The target was protein OR38 from Thermotoga maritima: MGSHQEYIKKVTDELKELIQNVNDDIKEVEKNPEDMEYWNKIYRLVHTMKEITETMGFSSVAKVLHTIMNLVDKMLNSEIKITSDLIDKVKKKLDMVTRELDKKVSGSYLVPR

The starting binder was this nanobody: QVQLQESGGGLVQAGGSLRLSCAASGTTSNLRGMGWYRQAPGKERELVAGIISGLFTRYADSVKGRFTISRDNAKNTVYLQMNSLKPEDTAVYYCAVTRYFPTDDVDEDAYWGQGTQVTVSS

The two are predicted to dock like this:
Amino acid sequence: MGSHQEYIKKVTDELKELIQNVNDDIKEVEKNPEDMEYWNKIYRLVHTMKEITETMGFSSVAKVLHTIMNLVDKMLNSEIKITSDLIDKVKKKLDMVTRELDKKVSGSYLVPR
Amino acid sequence: QVQLQESGGGLVQAGGSLRLSCAASGTTSNLRGMGWYRQAPGKERELVAGIISGLFTRYADSVKGRFTISRDNAKNTVYLQMNSLKPEDTAVYYCAVTRYFPTDDVDEDAYWGQGTQVTVSS
């Protein structure tokens, strides 16, 4: 396994740590969906992840993160009603991010660029 | 619950170098971002350099090429190597730890050091 592949795995491991931080904040908004402080924390963490993925050229991951940011931004600006279904949608999109990151590790094995 | 110990400040002549250190202790496992901010008299606190996850860095334009931020994850310590110092770099320098990639939009929940004075004489 080459140094490029080791670097991609290290970056994806760090991104997964940030995802865990987002999941912890999501647990707080599940208890109190109207807690804008925690929604703002979620927004800032996802923005951090999007910046990292853009630097890495992980375009597919960055697009999912951008979608999450847009949803959370609408919640913060009271443009949509916060419901359990909407929180579940955010959680499902975070699961997509994890799966896309796993593809980057597997893809670097099979089709390095 | 998080304690920050800064060191390395002082008086130096223009063109000189200093290395700041900031050691974090306590419950820091989810605090992936660390940074250095500075505040000169009569000015707002500004980001100097930030690092997230020990991998990704960001610098103020005024210090690019002269300052280097780094992190020793094992010691939970962030460093700021300051070279080619100018009188304009004179300020109190603050270490911060946070959950985010540090920006000029300061995190209200960040943990801050006490500050260390850097004075650059002409």

The site lay on the target's helices. Val11, Leu18, Leu45, Ile52 and Met56 offered hydrophobic surface, among charged residues such as Lys10, Glu14, Glu17, Asp25, Lys41, Arg44 and Glu51. The nanobody reached it with all three binding loops, CDR1, CDR2 and CDR3. Residues are numbered sequentially along each chain, not by an antibody scheme.

Every structure was generated by a model, and every effect on binding was predicted from those structures rather than measured. Each step was made on the best design so far, called the reference, and compared with it.

The first step, Asn30Tyr + Phe56Tyr, underperformed the starting design in silico. Asn30, in CDR1, had made a backbone hydrogen bond to target Asn21, while Phe56, in CDR2, had rested on target Val11, Ile52 and Met56. With both tyrosines present, the model could not place the nanobody reliably, so there were no new contacts to interpret. Neither substitution could be blamed alone, and both were dropped.

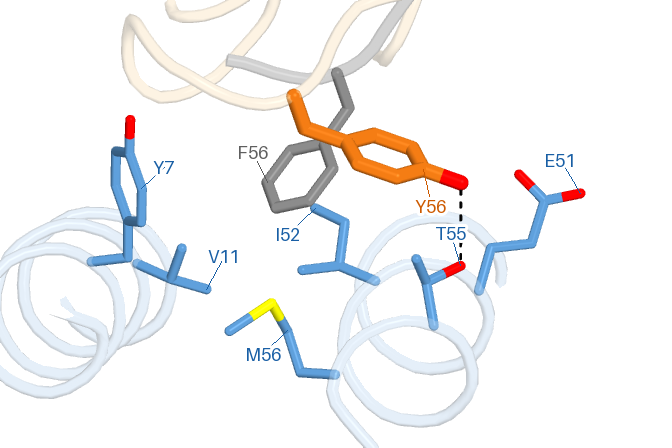
Phe56Tyr near target Val11, Ile52 and Met56, with the old side chain in gray, the new one in orange and target residues in blue. In every panel, a dashed line is a polar contact in that particular model; the text follows the consensus of the predictions, so the two can differ.

Next came Ser53Gly, in CDR2, and predicted affinity rose. The serine had lain against target Glu14 and hydrogen-bonded to it, whereas glycine only grazed it. Binder Leu55 also lost contact with Glu14, but Phe56 gained contact with target Thr55. Glycine has no side chain and allows unusual backbone angles, so it may have let the loop settle in a way worth more than the hydrogen bond. This design became the reference.

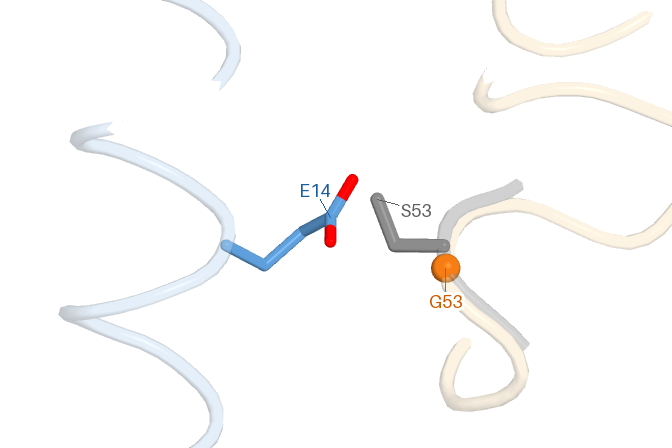
Ser53Gly beside target Glu14.

Arg32Ser, in CDR1, was predicted to destabilize the complex. Arginine had formed a salt bridge with target Glu14 and leaned on Leu18, while serine scarcely reached Leu18 and Asn21. Binder Leu55 regained Glu14, but Asn30 lost its hydrogen bond to target Asn21 and Phe56 left Thr55. The position seemed to need length and positive charge, and arginine stayed.

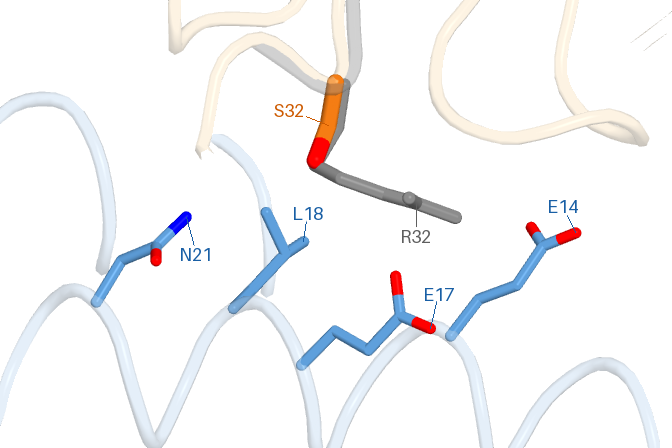
Arg32Ser with target Glu14, Glu17, Leu18 and Asn21.

With Arg32Lys + Gly54Ser, predicted affinity increased. Lysine kept the contact with target Leu18, but lay along Glu17 and made its salt bridge there instead of at Glu14. In CDR2, where Gly54 had had no lasting partner, serine hydrogen-bonded to target Lys10 and Glu14 and added a backbone hydrogen bond to Glu14. The binder's Ile52 also met target Thr48 and Ile52, and Leu55 traded target Val11 for Tyr7. Giving each glutamate its own partner may have helped, though the two substitutions were not tested separately. Both were carried forward.

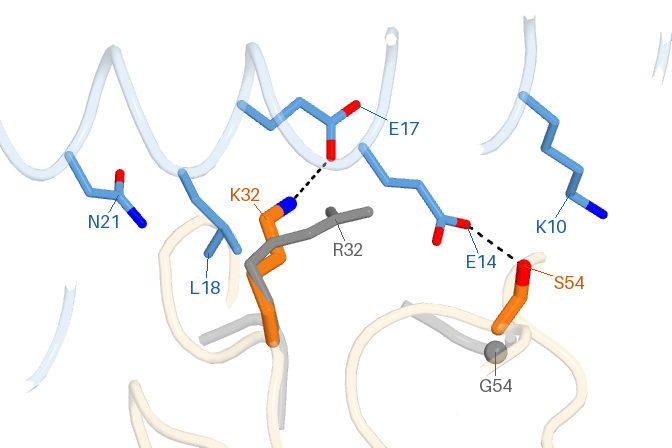
Arg32Lys + Gly54Ser with target Lys10, Glu14, Glu17 and Leu18.

Ser54Asp made the nanobody far less likely to bind, by the model. Serine's hydrogen bonds to target Lys10 and Glu14 gave way to a complex with no dependable arrangement. An aspartate side chain normally cannot donate a hydrogen bond, and its negative charge would probably have repelled Glu14. Serine was retained.

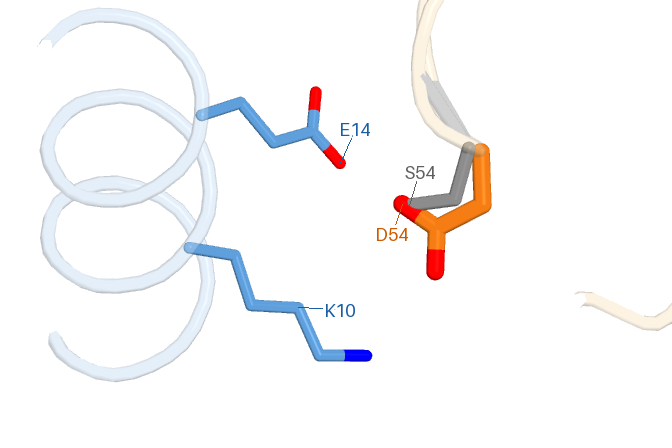
Ser54Asp near target Lys10 and Glu14.

The following step, Gly53Ser, sent predicted affinity sharply down. Glycine had only brushed target Glu14, yet restoring the original serine left the binding mode uncertain. This supported the idea that the loop needed room or backbone freedom here, and the reference kept its glycine.

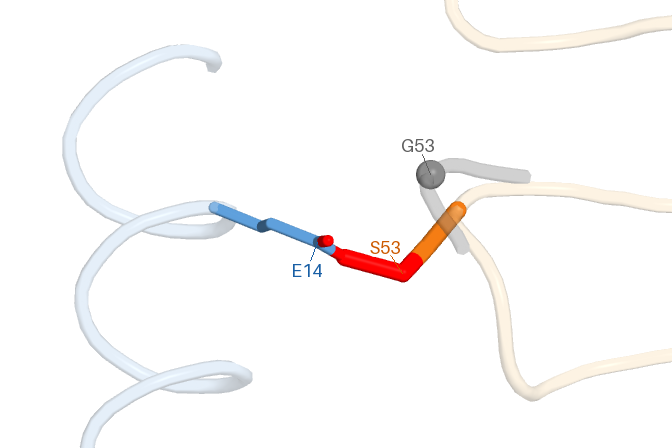
Gly53Ser next to target Glu14.

In CDR3, the charge reversal Arg99Glu underperformed in silico. Arginine had paired with target Asp25 and touched Leu45, at the price of sitting near positively charged Lys41. Glutamate inverted that arrangement, pairing with Lys41 while sitting near negatively charged Asp25, and it lost Leu45. It seemed to exchange one repulsion for another while giving up packing, and it was not kept.

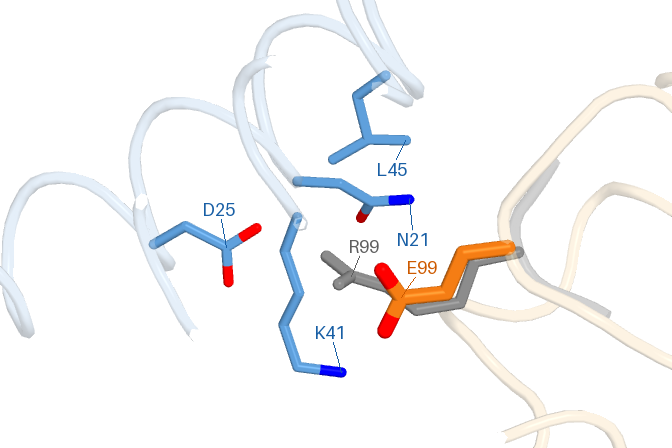
Arg99Glu among target Asn21, Asp25, Lys41 and Leu45.

Phe56Tyr, now on its own, was predicted to destabilize the complex greatly. Phenylalanine had covered target Val11, Ile52, Thr55 and Met56, but tyrosine lay against only Glu51 and Ile52. Binder Tyr100 gained target Lys41, while the two Ile52 residues parted and binder Phe101 lost its backbone hydrogen bond to Thr48. Burying a hydroxyl without a partner is costly, which may have pushed the ring off the hydrophobic patch. The reference stood.

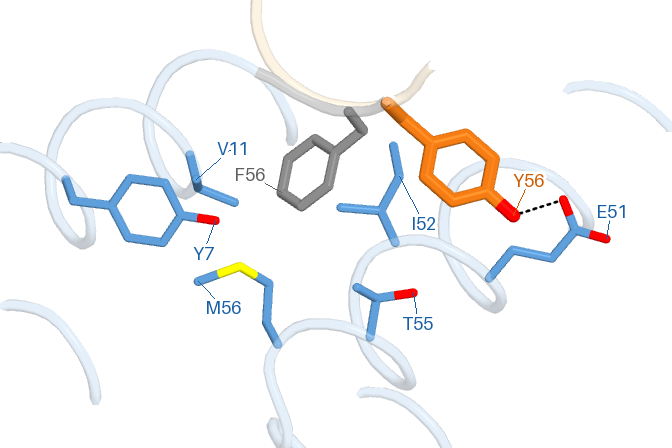
Phe56Tyr with target Val11, Glu51, Ile52, Thr55 and Met56.

Phe101Leu, in CDR3, left predicted affinity about the same. Phenylalanine's backbone hydrogen bond to target Thr48 was replaced by glancing contact with Thr48 and Glu51, and binder Ile52 picked up target Leu18. The aromatic ring did not appear essential, but leucine offered no clear advantage and was not adopted.

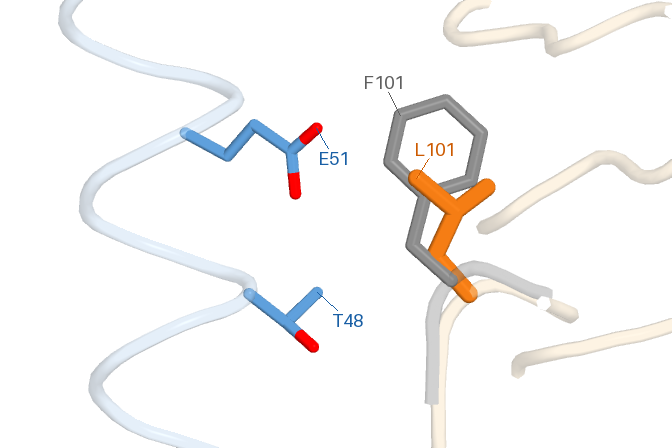
Phe101Leu beside target Thr48 and Glu51.

With Phe56Lys, predicted affinity fell steeply. The ring that had spanned target Val11, Ile52, Thr55 and Met56 was gone, and the model found no convincing way to dock the variant. Together with the tyrosine result, this suggested that the patch tolerated polar groups poorly, whether charged or neutral. Phenylalanine remained.

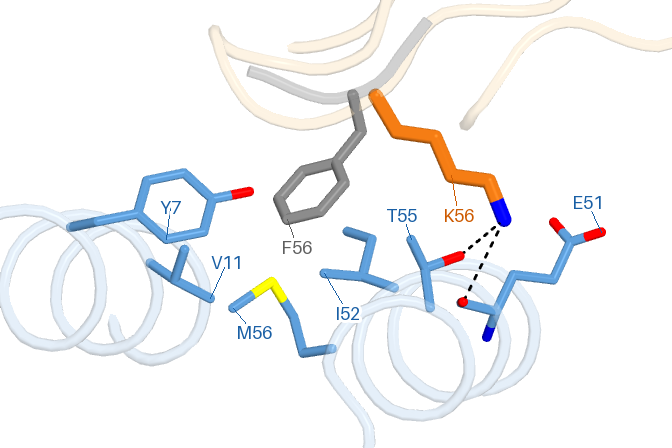
Phe56Lys near target Val11, Ile52, Thr55 and Met56.

Asp105Gln, in CDR3, performed on a par with the reference in silico. By this stage the aspartate only skimmed target Arg44, and glutamine found no consistent partner. Removing a charge at the fringe of the interface apparently mattered little, and the reference was unchanged.

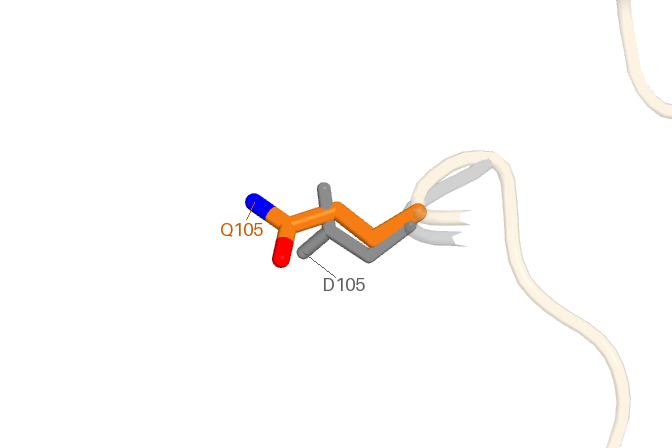
Asp105Gln, with no target residue near enough to be drawn.

Tyr100Asn, in the same loop, was predicted to stabilize the complex. Tyrosine had rested against target Arg44 and Leu45. Asparagine kept Leu45 and added hydrogen bonds to Thr48 and to the backbone of Arg44. Next door, binder Arg99 gained backbone-mediated hydrogen bonds with target Asn21 and no longer sat close to Lys41, while binder Ile52 shifted from target Thr48 and Ile52 to Leu18. A compact amide, able both to donate and to accept hydrogen bonds, seemed to suit this stretch of helix better than a large ring. The variant became the reference.

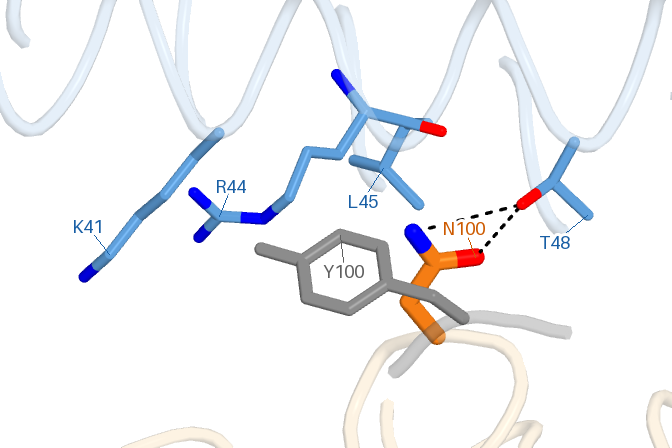
Tyr100Asn with target Lys41, Arg44, Leu45 and Thr48.

Back in CDR2, Ser54Phe underperformed by a wide margin in silico. The ring spread over target Tyr7, Lys10, Val11 and Glu14, but serine's hydrogen bonds disappeared, and binder Phe56 lost target Val11 and Met56. The new packing probably came at the expense of more valuable interactions, and the substitution was discarded.

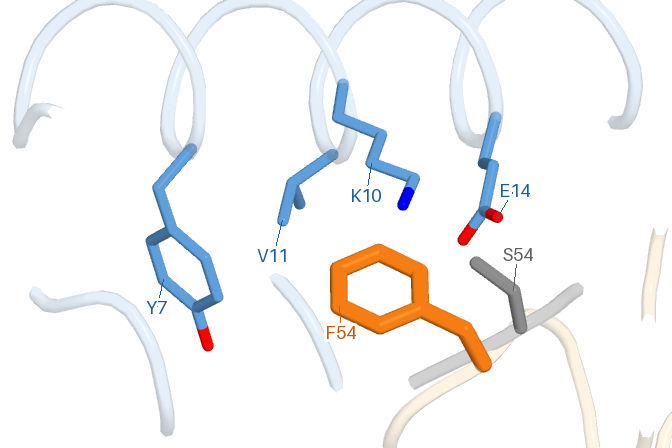
Ser54Phe among target Tyr7, Lys10, Val11 and Glu14.

Gly53Tyr brought a large decrease in predicted affinity. Where glycine had sat lightly beside target Glu14, tyrosine left the model without a trustworthy placement for the nanobody. A position that disfavored even serine presumably had no space for an aromatic ring, and glycine stayed.

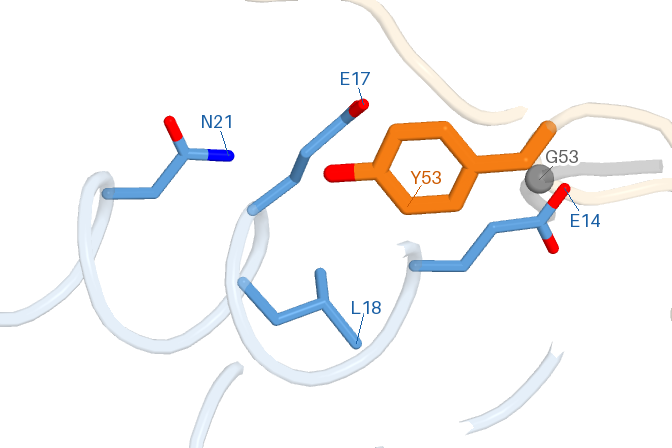
Gly53Tyr near target Glu14, Glu17, Leu18 and Asn21.

Gly53Ser was then tried on the reference carrying Asn100, and the model again judged it far less likely to bind. This time the contacts could be read. Serine turned glycine's faint touch on target Glu14 into a hydrogen bond, but binder Lys32 lost target Leu18 and Phe56 lost Met56. A local bond seemed to be bought by disturbing hydrophobic packing elsewhere, and the reference held.

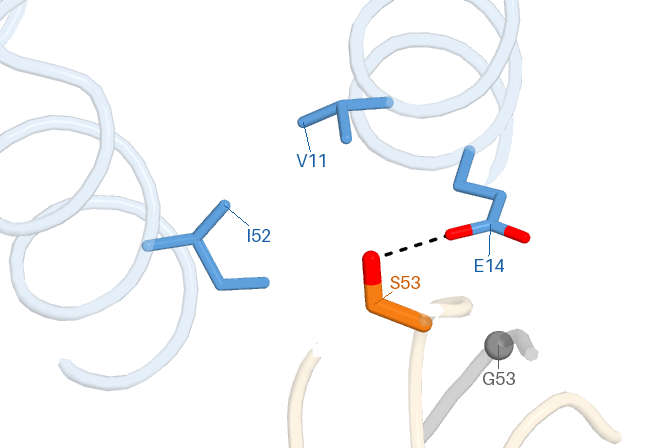
Gly53Ser with target Val11, Glu14 and Ile52.

Leu55Tyr, in CDR2, outperformed the reference in silico. Leucine had contacted target Tyr7 and Lys10, and tyrosine kept both while extending to Val11, with no other contacts changed. The broader side chain probably covered more of this partly polar surface without displacing its neighbors. It was carried forward.

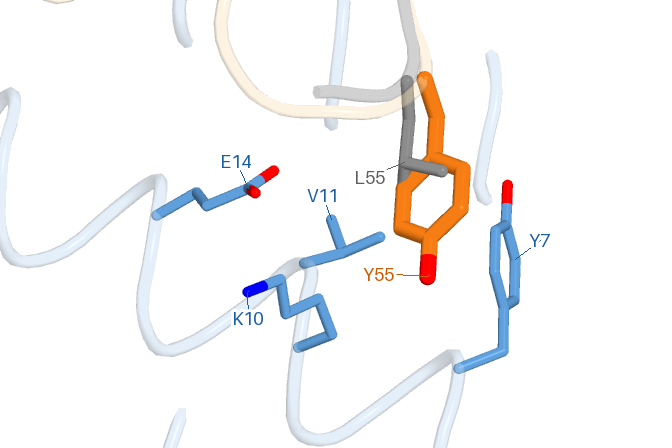
Leu55Tyr beside target Tyr7, Lys10, Val11 and Glu14.

Further along CDR2, Arg58Leu was predicted to destabilize the complex severely. Arginine had formed a salt bridge with target Glu51, which the shorter, uncharged leucine could not supply, and the variant had no well-defined position on the target. That charge pair may have helped to orient the loop. Arginine was kept.

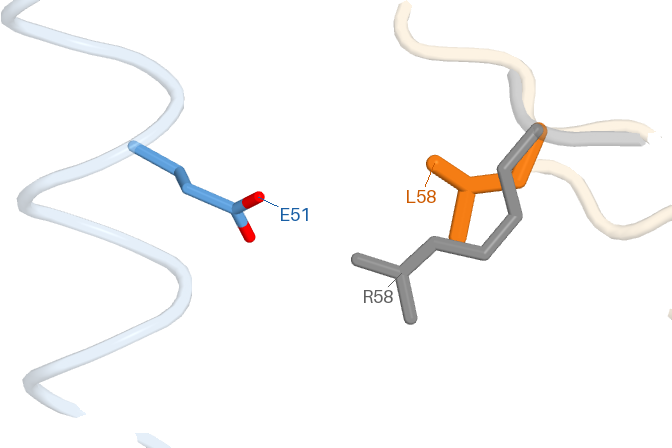
Arg58Leu near target Glu51, with the variant laid onto the earlier design's pose.

With Tyr55Phe + Asn100Ser, predicted affinity fell a long way. Phe55 kept target Val11 but moved from Tyr7 and Lys10 to Glu14 and Ile52. Ser100 merely leaned on target Arg44, without asparagine's hydrogen bonds or its contact with Leu45. Binder Phe56 slid from target Val11 and Met56 toward Glu51, and Arg58 lost its salt bridge. Binder Phe101 regained its backbone hydrogen bond to target Thr48, but Asp109 came near the like charge of target Glu37. This broad rearrangement could not be assigned to either substitution alone, and neither was kept.

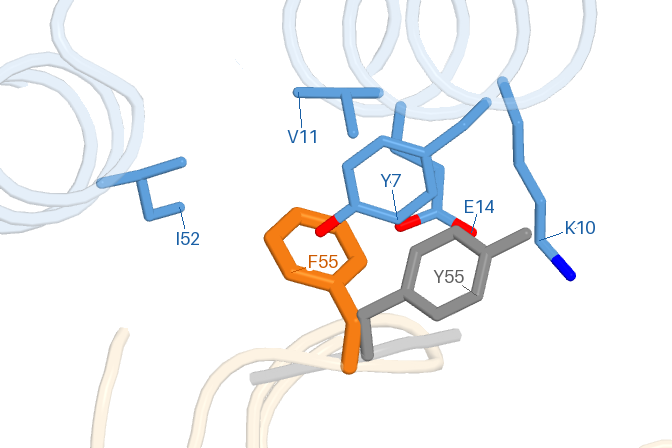
Tyr55Phe with target Tyr7, Lys10, Val11, Glu14 and Ile52.

Asp107Tyr, in CDR3, made little difference to predicted affinity. Aspartate had hardly reached target Arg44, whereas tyrosine lay against it, and binder Glu108 left the vicinity of target Glu37 to form a salt bridge with Arg44. However, binder Lys32 lost target Leu18. The gains and the loss may have cancelled, though the contacts alone did not settle that. The reference stayed as it was.

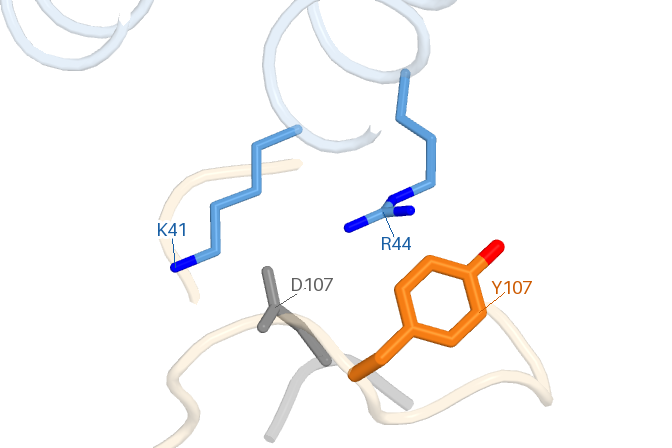
Asp107Tyr near target Lys41 and Arg44.

The best design overall carried Arg32Lys + Ser53Gly + Gly54Ser + Leu55Tyr + Tyr100Asn. It far outperformed the starting nanobody in silico, and its interface was modelled with confidence.

Its sequence was: QVQLQESGGGLVQAGGSLRLSCAASGTTSNLKGMGWYRQAPGKERELVAGIIGSYFTRYADSVKGRFTISRDNAKNTVYLQMNSLKPEDTAVYYCAVTRNFPTDDVDEDAYWGQGTQVTVSS

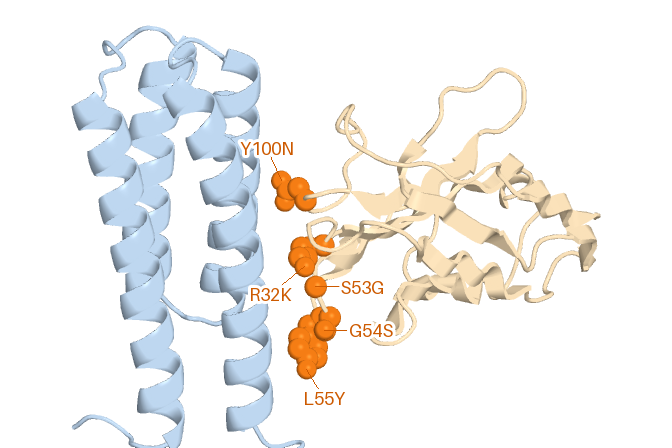
The whole final complex, with the target in pale blue, the binder in pale orange and the side chains that differ from the start as orange spheres.

What, then, did this target want from a binder? The predictions favored a closely fitted CDR2. That meant glycine at 53, a small hydrogen-bond donor such as serine at 54 facing target Glu14, and tyrosine at 55 across Tyr7, Lys10 and Val11. It also meant a nonpolar phenylalanine ring at 56 on target Val11, Ile52, Thr55 and Met56, and arginine at 58 opposite Glu51.

In the other loops, they favored long, positive side chains at 32, by target Glu17 and Leu18, and at 99, by Asp25, together with asparagine at 100 bonding to Thr48 and the Arg44 backbone. Binder Asn30 on target Asn21 and binder Asp109 on Lys41 rounded out the modelled interface, while positions 101, 105 and 107 each tolerated the one substitution tried.

The predictions argued against adding a side chain at 53, placing an acid or a bulky ring at 54, introducing polarity at 56, or removing the positive side chains at 32, 58 and 99. Above all, they favored keeping Phe56 seated, since every variant seen to lose its contact with target Met56 fared far worse in silico, whatever it gained elsewhere.